# Nanobody variants at a helical surface of phosphoglycolate phosphatase

The target is a bacterial phosphoglycolate phosphatase, an enzyme that removes phosphate from 2-phosphoglycolate.

Target sequence: MSRYDAIVFDFDGVLVESVDVKTRAFAALYACHGPEIVAQVVAFHLANGGLSRFEKFRYFHNKLLGLPLTREEENKLAAEFNARVESTVVEAPWVDGAEEFLIKHHTDIPLFVASGTPEEELKRILQKRQISHYFRAAFGSPTKKGDILRDILKSGGYSPERMLMVGDSLLDMEGANEAGICFLGRSVLPDSIFPPDVAVLPDMSGLQGFIRDGNLHKSLVIHER

The modelled binding site is mostly helical, mixing nonpolar side chains with polar and charged ones. The binder is a nanobody, whose three variable loops, CDR1 to CDR3, are supported by a framework.

Starting nanobody sequence: EVQLVESGGGLVQPGRSLTLSCAASGFTVRSYLMGWYRQAPGKQRELVAAIFDSFTNYADSVKGRFTISRDNAKNSIYLQMNSLRPEDTALYYCARISSKSSQKGNVWGQGTQVTVSS

Residues are numbered sequentially along each chain, without an antibody numbering scheme, and all mutations are in the binder. At the start, binder L33 in CDR1 rests against target A39, V42 and A43, while framework L47 meets target P35. Every structure described here, and every gain, loss or lack of effect, is computed rather than measured. Each mutant is made from and compared with the current lead, the best design up to that point.

## CDR3 beside target Q40 and A43

The CDR3 mutation S101N is predicted to be harmless, but offers no advantage. Binder S101 forms a backbone hydrogen bond with target Q40, whereas asparagine only brushes target Q40, Y59, K63 and L64. That bond therefore seems dispensable, and the starting design remains the current lead.

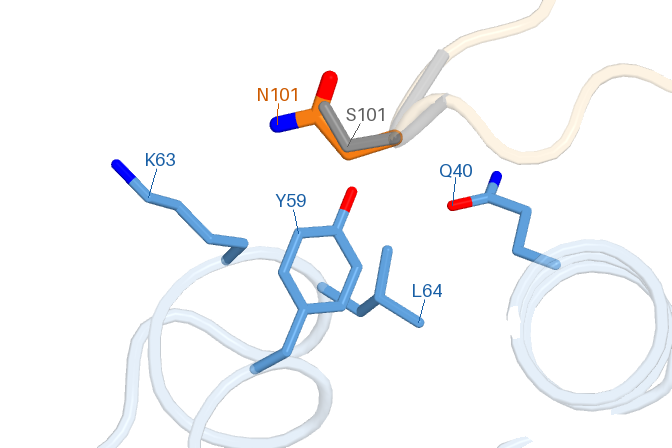
S101N is shown with the old side chain in gray, the new one in orange, and target Q40, Y59, K63 and L64 in blue. Here and below, any dashes link polar atoms that lie close in one sampled model; the text goes by what most predictions agree on, which may be fewer bonds.

At the same position, S101G is predicted to boost binding. Glycine also gives up the bond, making light contact with target Q40, Y59 and L64, but binder framework residue Y37 gains a hydrogen bond to target E36. A more flexible loop may let the framework settle against the helix. This mutant becomes the current lead.

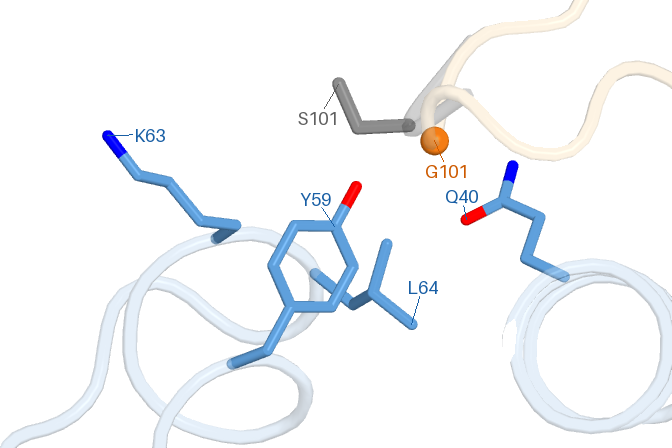
S101G is shown beside target Q40, Y59, K63 and L64.

With S99R, also in CDR3, predicted affinity is essentially unchanged. Serine lies against target A43, while the longer arginine reaches target A47, and binder K100 gains a backbone hydrogen bond to target Y59. The exchange appears to be an even one, and the mutation is not kept.

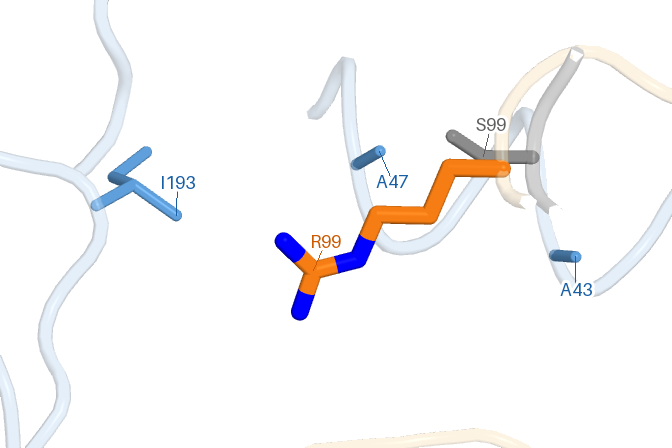
S99R is shown with target A43, A47 and I193.

## CDR2 and the helices around target R24 and V42

The mutant F52V+F55L+I97L is expected to be a far weaker binder. In the current lead, CDR2 residue F52 rests on target L46, and F55 covers target T23, A27 and V42, while I97 in CDR3 grazes target A39 and A43. The mutant cannot be placed reliably on the target, so its contacts are unknown. Replacing two aromatic rings with smaller side chains plausibly leaves nonpolar surface uncovered, although no single mutation can be blamed. None is retained.

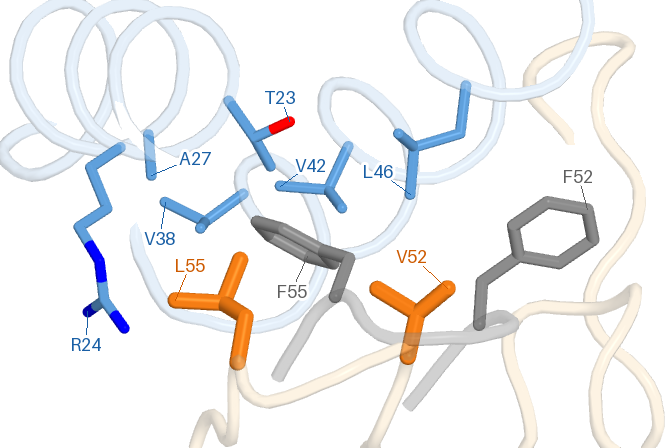
F55L and F52V are shown with target T23, R24, A27, V38, V42 and L46.

S54E, in CDR2, is predicted to diminish binding sharply. In the current lead, the serine donates a hydrogen bond to target D20. Glutamate would bring a longer, negatively charged side chain toward that aspartate, next to the binder's own acidic D53. Repulsion or crowding is a reasonable inference, but the mutant has no dependable bound model in which to check it. Serine stays.

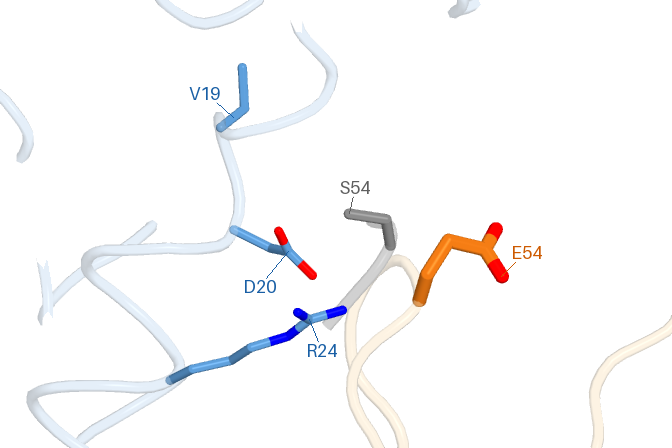
S54E is shown near target V19, D20 and R24.

## The loops around target A39 to L46

For S31G+S99G, the predicted effect is positive. In CDR1, S31 has no consistent target contact, and its replacement just reaches target L189. In CDR3, G99 trades the serine's packing against target A43 for backbone hydrogen bonds to target Q40 and Y59. Binder I97 now rests against target A43, and K100 gains a backbone bond to target Q40. Removing a side chain may let CDR3 approach the helix more closely, although the contributions of the two glycines are not separated. Both enter the current lead.

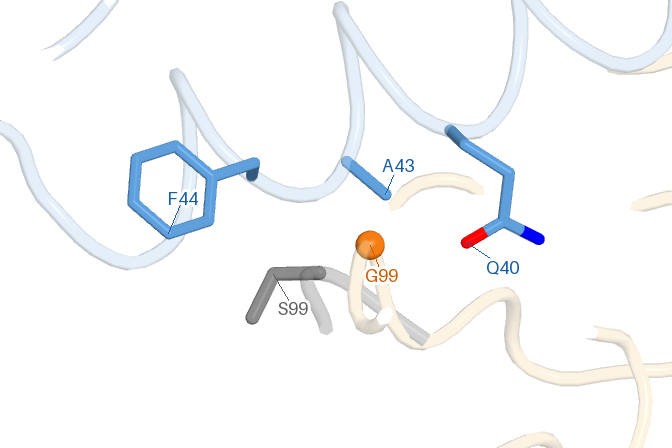
S99G is shown with target Q40, A43 and F44.

Predicted affinity falls steeply with G99L. The glycine's backbone bonds to target Q40 and Y59 disappear, and the nanobody adopts a different orientation, with leucine only skimming target T23, R24, A27, A39 and V42. Size alone is an incomplete explanation, since arginine and serine are interchangeable here in an earlier background. The loop arrangement reached with glycine may be unable to accommodate a branched, nonpolar side chain. G99 is kept.

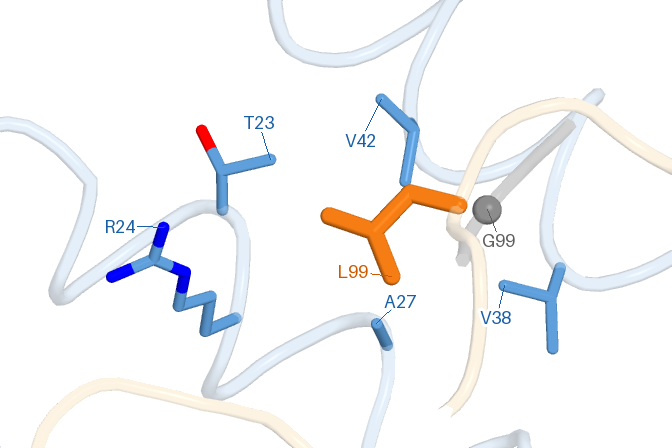
G99L is shown with target T23, R24, A27, V38 and V42.

R30Y+Y58W+I97V, which alters all three loops, is predicted to be very harmful. Binder R30 lies against the target loop residues V188 and L189, whereas tyrosine finds no lasting contact. Position 58 remains at the fringe of target P35, and V97 keeps the isoleucine's contacts with target A39 and A43 while adding Q40. The nanobody also shifts on the target. Loss of the loop contact may contribute, but the combined mutations leave the cause open, and the current lead stands.

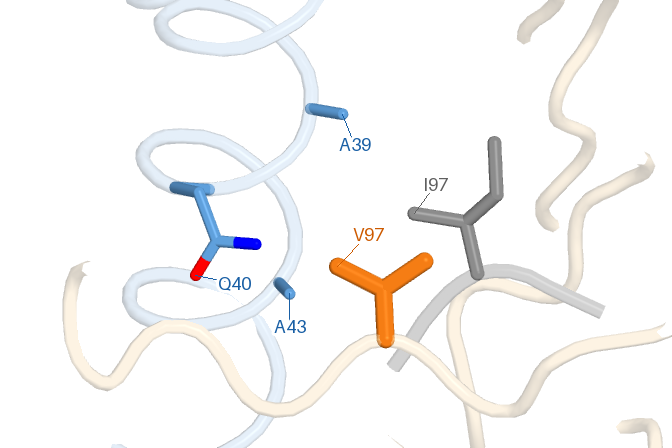
I97V is shown against target A39, Q40 and A43.

The predicted effect of F52W+I97W+N106T is strongly negative. Before mutation, binder F52 meets target L46, I97 sits against target A39 and A43, and N106 in CDR3 lightly touches target Q40. No trustworthy placement emerges for the mutant. Two tryptophans may be too bulky for positions already close to the helix, though an effect of the threonine cannot be excluded. All three mutations are dropped.

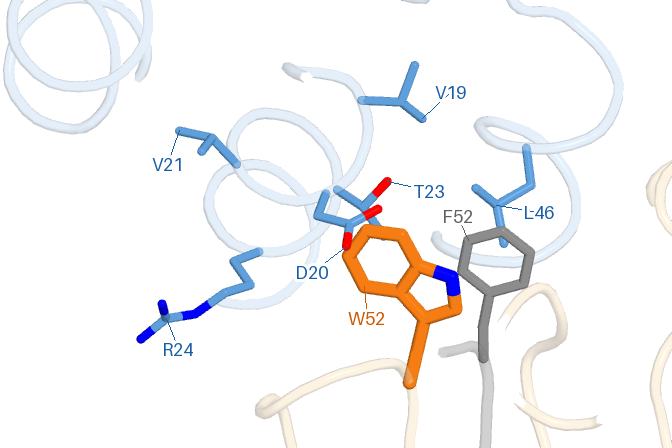
F52W is shown with target V19, D20, V21, T23, R24 and L46.

The CDR3 pair K100Y+S102F is predicted to be neutral. Y100 replaces the lysine's backbone bond to target Q40 with packing against target F44 and a hydrogen bond to target N48. F102 lies on target E36 and Q40, where serine only grazes Q40. Binder Q103 also gains a hydrogen bond to target E36, while G101 loses the backbone bond to target Q40 that it makes in the current lead. The new side-chain contacts may merely compensate for the lost backbone bonds, and the pair is not carried forward.

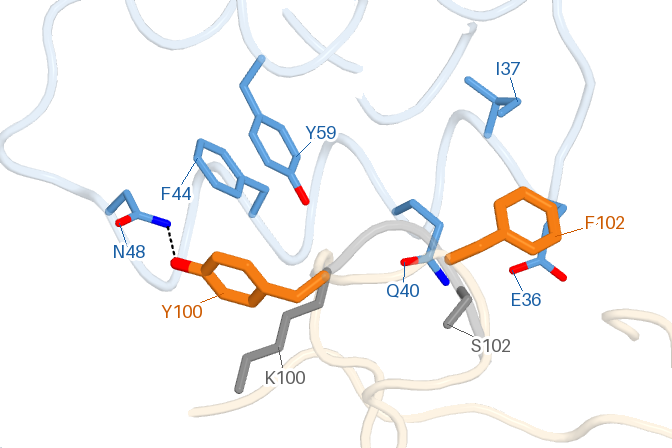
K100Y+S102F is shown with target E36, I37, Q40, F44, N48 and Y59.

## CDR2 across target T23 to P35

F55D+Y58V is predicted to diminish binding greatly. Aspartate forms a salt bridge with target R24 and lies against it, but gives up the phenylalanine's contacts with target T23, A27 and V42. V58 loses the tyrosine's marginal contact with target P35. Other interactions also disappear: binder R30 with target L189, the hydrogen bond from binder S54 to target R24, and that from binder N57 to the backbone of target P35. A charge pair seems a poor substitute for nonpolar packing, although this mutant does not isolate position 55. Neither mutation is kept.

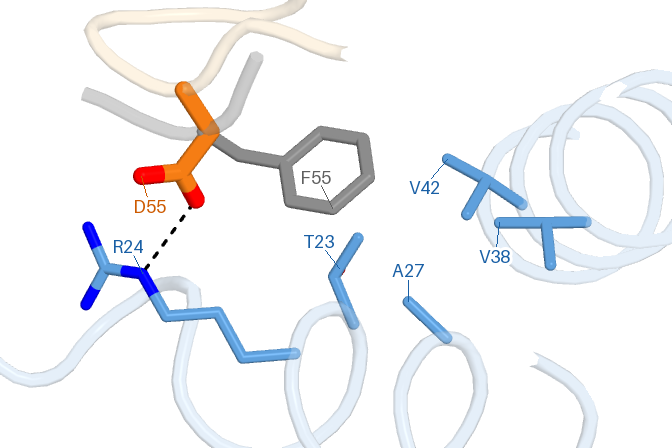
F55D is shown with target T23, R24, A27, V38 and V42.

Predicted affinity rises with F52Y+N57L+G101S. Tyrosine preserves the aromatic contact of binder position 52 with target L46. L57 loses the asparagine's hydrogen bond to the backbone of target P35, but keeps its packing against target P35 and V38 and extends it to A39, a nonpolar patch that suits leucine. Position 101 returns to serine, exchanging a backbone bond to target Q40 for light contact with target Y59, K63 and L64. Better nonpolar coverage could explain the gain, but the credit belongs to the set, which becomes the current lead.

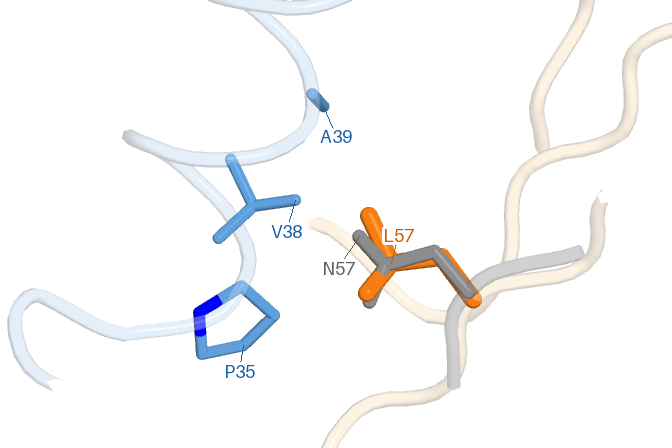
N57L is shown beside target P35, V38 and A39.

## The rim and centre of the interface

In CDR1, R30M is predicted to be harmless. Arginine lies along target V188 and L189, and methionine retains only the L189 contact. The positive charge thus appears unnecessary against these nonpolar residues. With no predicted gain, R30 stays.

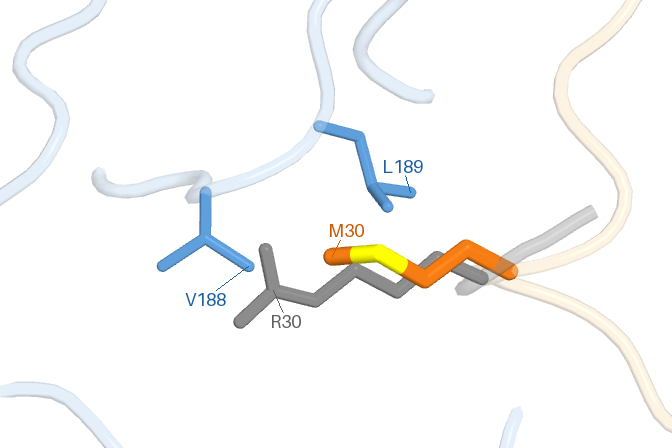
R30M is shown with target V188 and L189.

F55D on its own is expected to give a weaker binder. Aspartate again forms a salt bridge with target R24 in place of the ring's packing against target T23, A27 and V42. Binder S54 loses its hydrogen bond to target R24, and G99 loses its backbone bond to target Y59. Here the loss can be assigned to one mutation, probably because a salt bridge, which competes with water, does not repay the loss of buried nonpolar surface. Phenylalanine is retained.

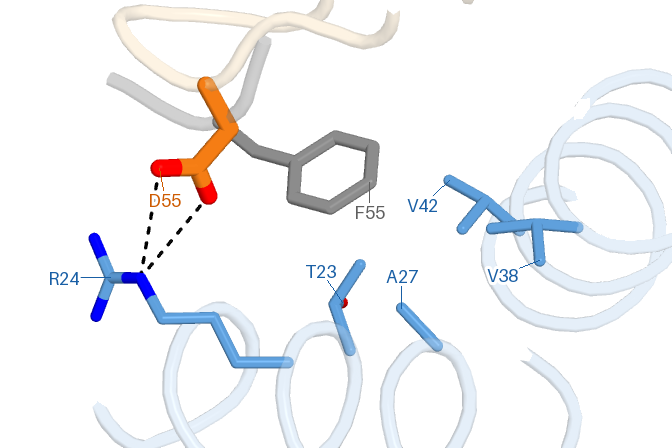
The single mutation F55D is shown among target T23, R24, A27, V38 and V42.

The CDR3 mutant S98T+Q103R+G105D leaves predicted affinity about level. Threonine, like serine, only skims target A43 and F44, and position 105 has no consistent contact in either form. R103 turns a light touch on target E36 and Q40 into a salt bridge with E36. In the framework, L47 gains packing and a backbone hydrogen bond with target E36, while Y37 loses its packing and hydrogen bond there. The glutamate appears to change partners without net benefit, and the current lead is unchanged.

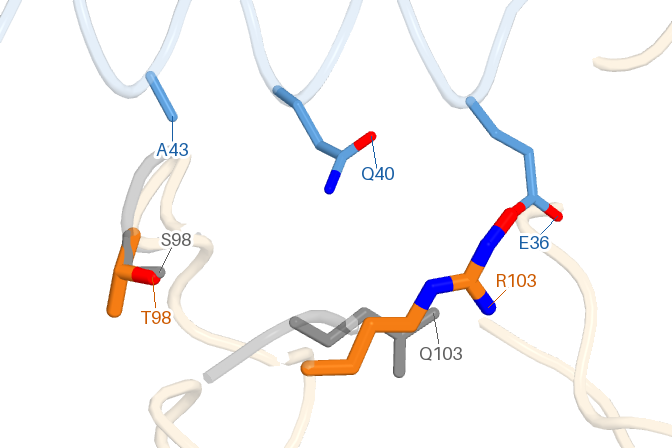
S98T and Q103R are shown with target E36, Q40 and A43.

R30V has no appreciable predicted effect. Like methionine, valine keeps the contact with target L189 and loses that with V188, which suggests that even a short nonpolar side chain suffices at this edge. The mutation is not adopted.

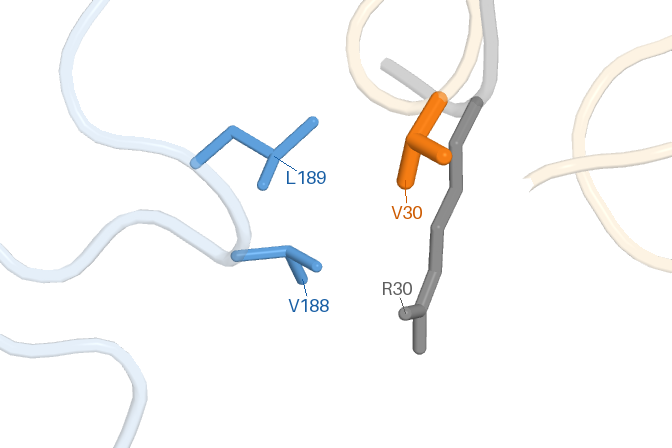
R30V is shown beside target V188 and L189.

L33M+F55E is predicted to be harmful. In CDR1, methionine covers the same target residues as leucine, A39, V42 and A43. Glutamate abandons the phenylalanine's nonpolar patch and only brushes target R24. Binder Y52 gains contact with target T23 and V42, but L57 loses target P35 and G99 loses its backbone bond to target Y59. The resemblance to F55D points toward the acidic replacement, although L33M is not tested alone. The pair is discarded.

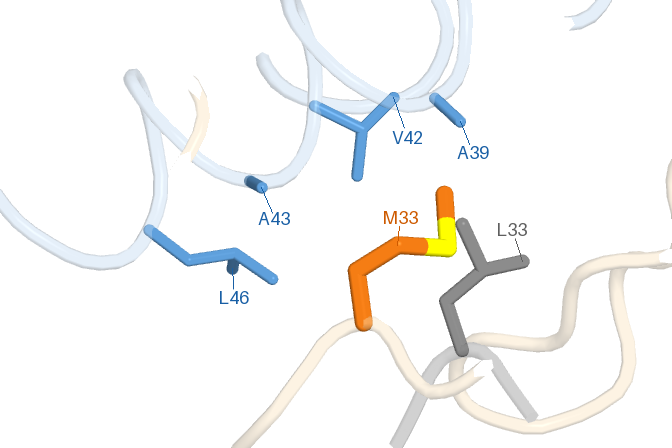
L33M is shown with target A39, V42, A43 and L46.

## The interface as a whole

The best design of the series is the lead obtained with F52Y+N57L+G101S. Because position 101 has returned to serine, it differs from the start by S31G+F52Y+N57L+S99G. It is expected to be a far stronger binder than the starting nanobody, although confidence in its modelled interface is moderate.

Final nanobody sequence: EVQLVESGGGLVQPGRSLTLSCAASGFTVRGYLMGWYRQAPGKQRELVAAIYDSFTLYADSVKGRFTISRDNAKNSIYLQMNSLRPEDTALYYCARISGKSSQKGNVWGQGTQVTVSS

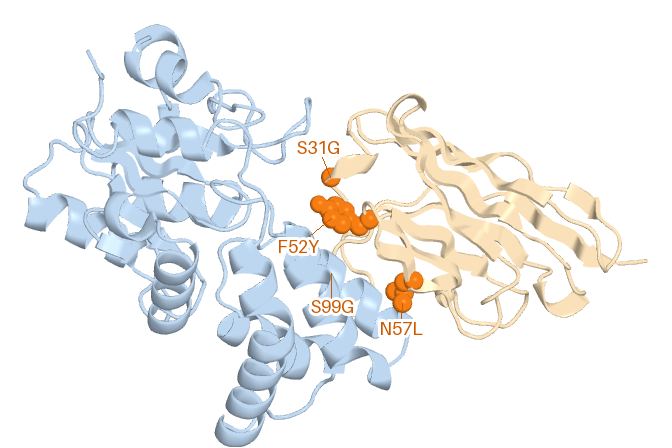
The final complex is shown with the target in pale blue, the binder in pale orange, and the side chains that differ from the start as orange spheres.

The predictions favor a binder that covers the nonpolar faces of these helices with well-fitted side chains. In CDR2, this means phenylalanine at 55 over target T23, A27 and V42, phenylalanine or tyrosine at 52 against target L46, and, in the best combination, leucine at 57 on target P35, V38 and A39. Binder L33 and I97 add aliphatic packing around target A39 and A43.

Around this centre, the favored designs keep a small polar serine at 54 near target D20 and R24, a framework tyrosine at 37 bonded to target E36, and a glycine at 99 whose backbone reaches target Y59. Binder position 30 is more permissive, accepting arginine, methionine or valine against target L189, and extra aromatic or charged contacts from CDR3 bring no clear predicted gain. The predictions argue against acidic residues at 54 or 55 and leucine at 99. Less certainly, since the evidence comes from combined mutations, they also disfavor removing the rings at 52 and 55 or placing tryptophan at 52 and 97.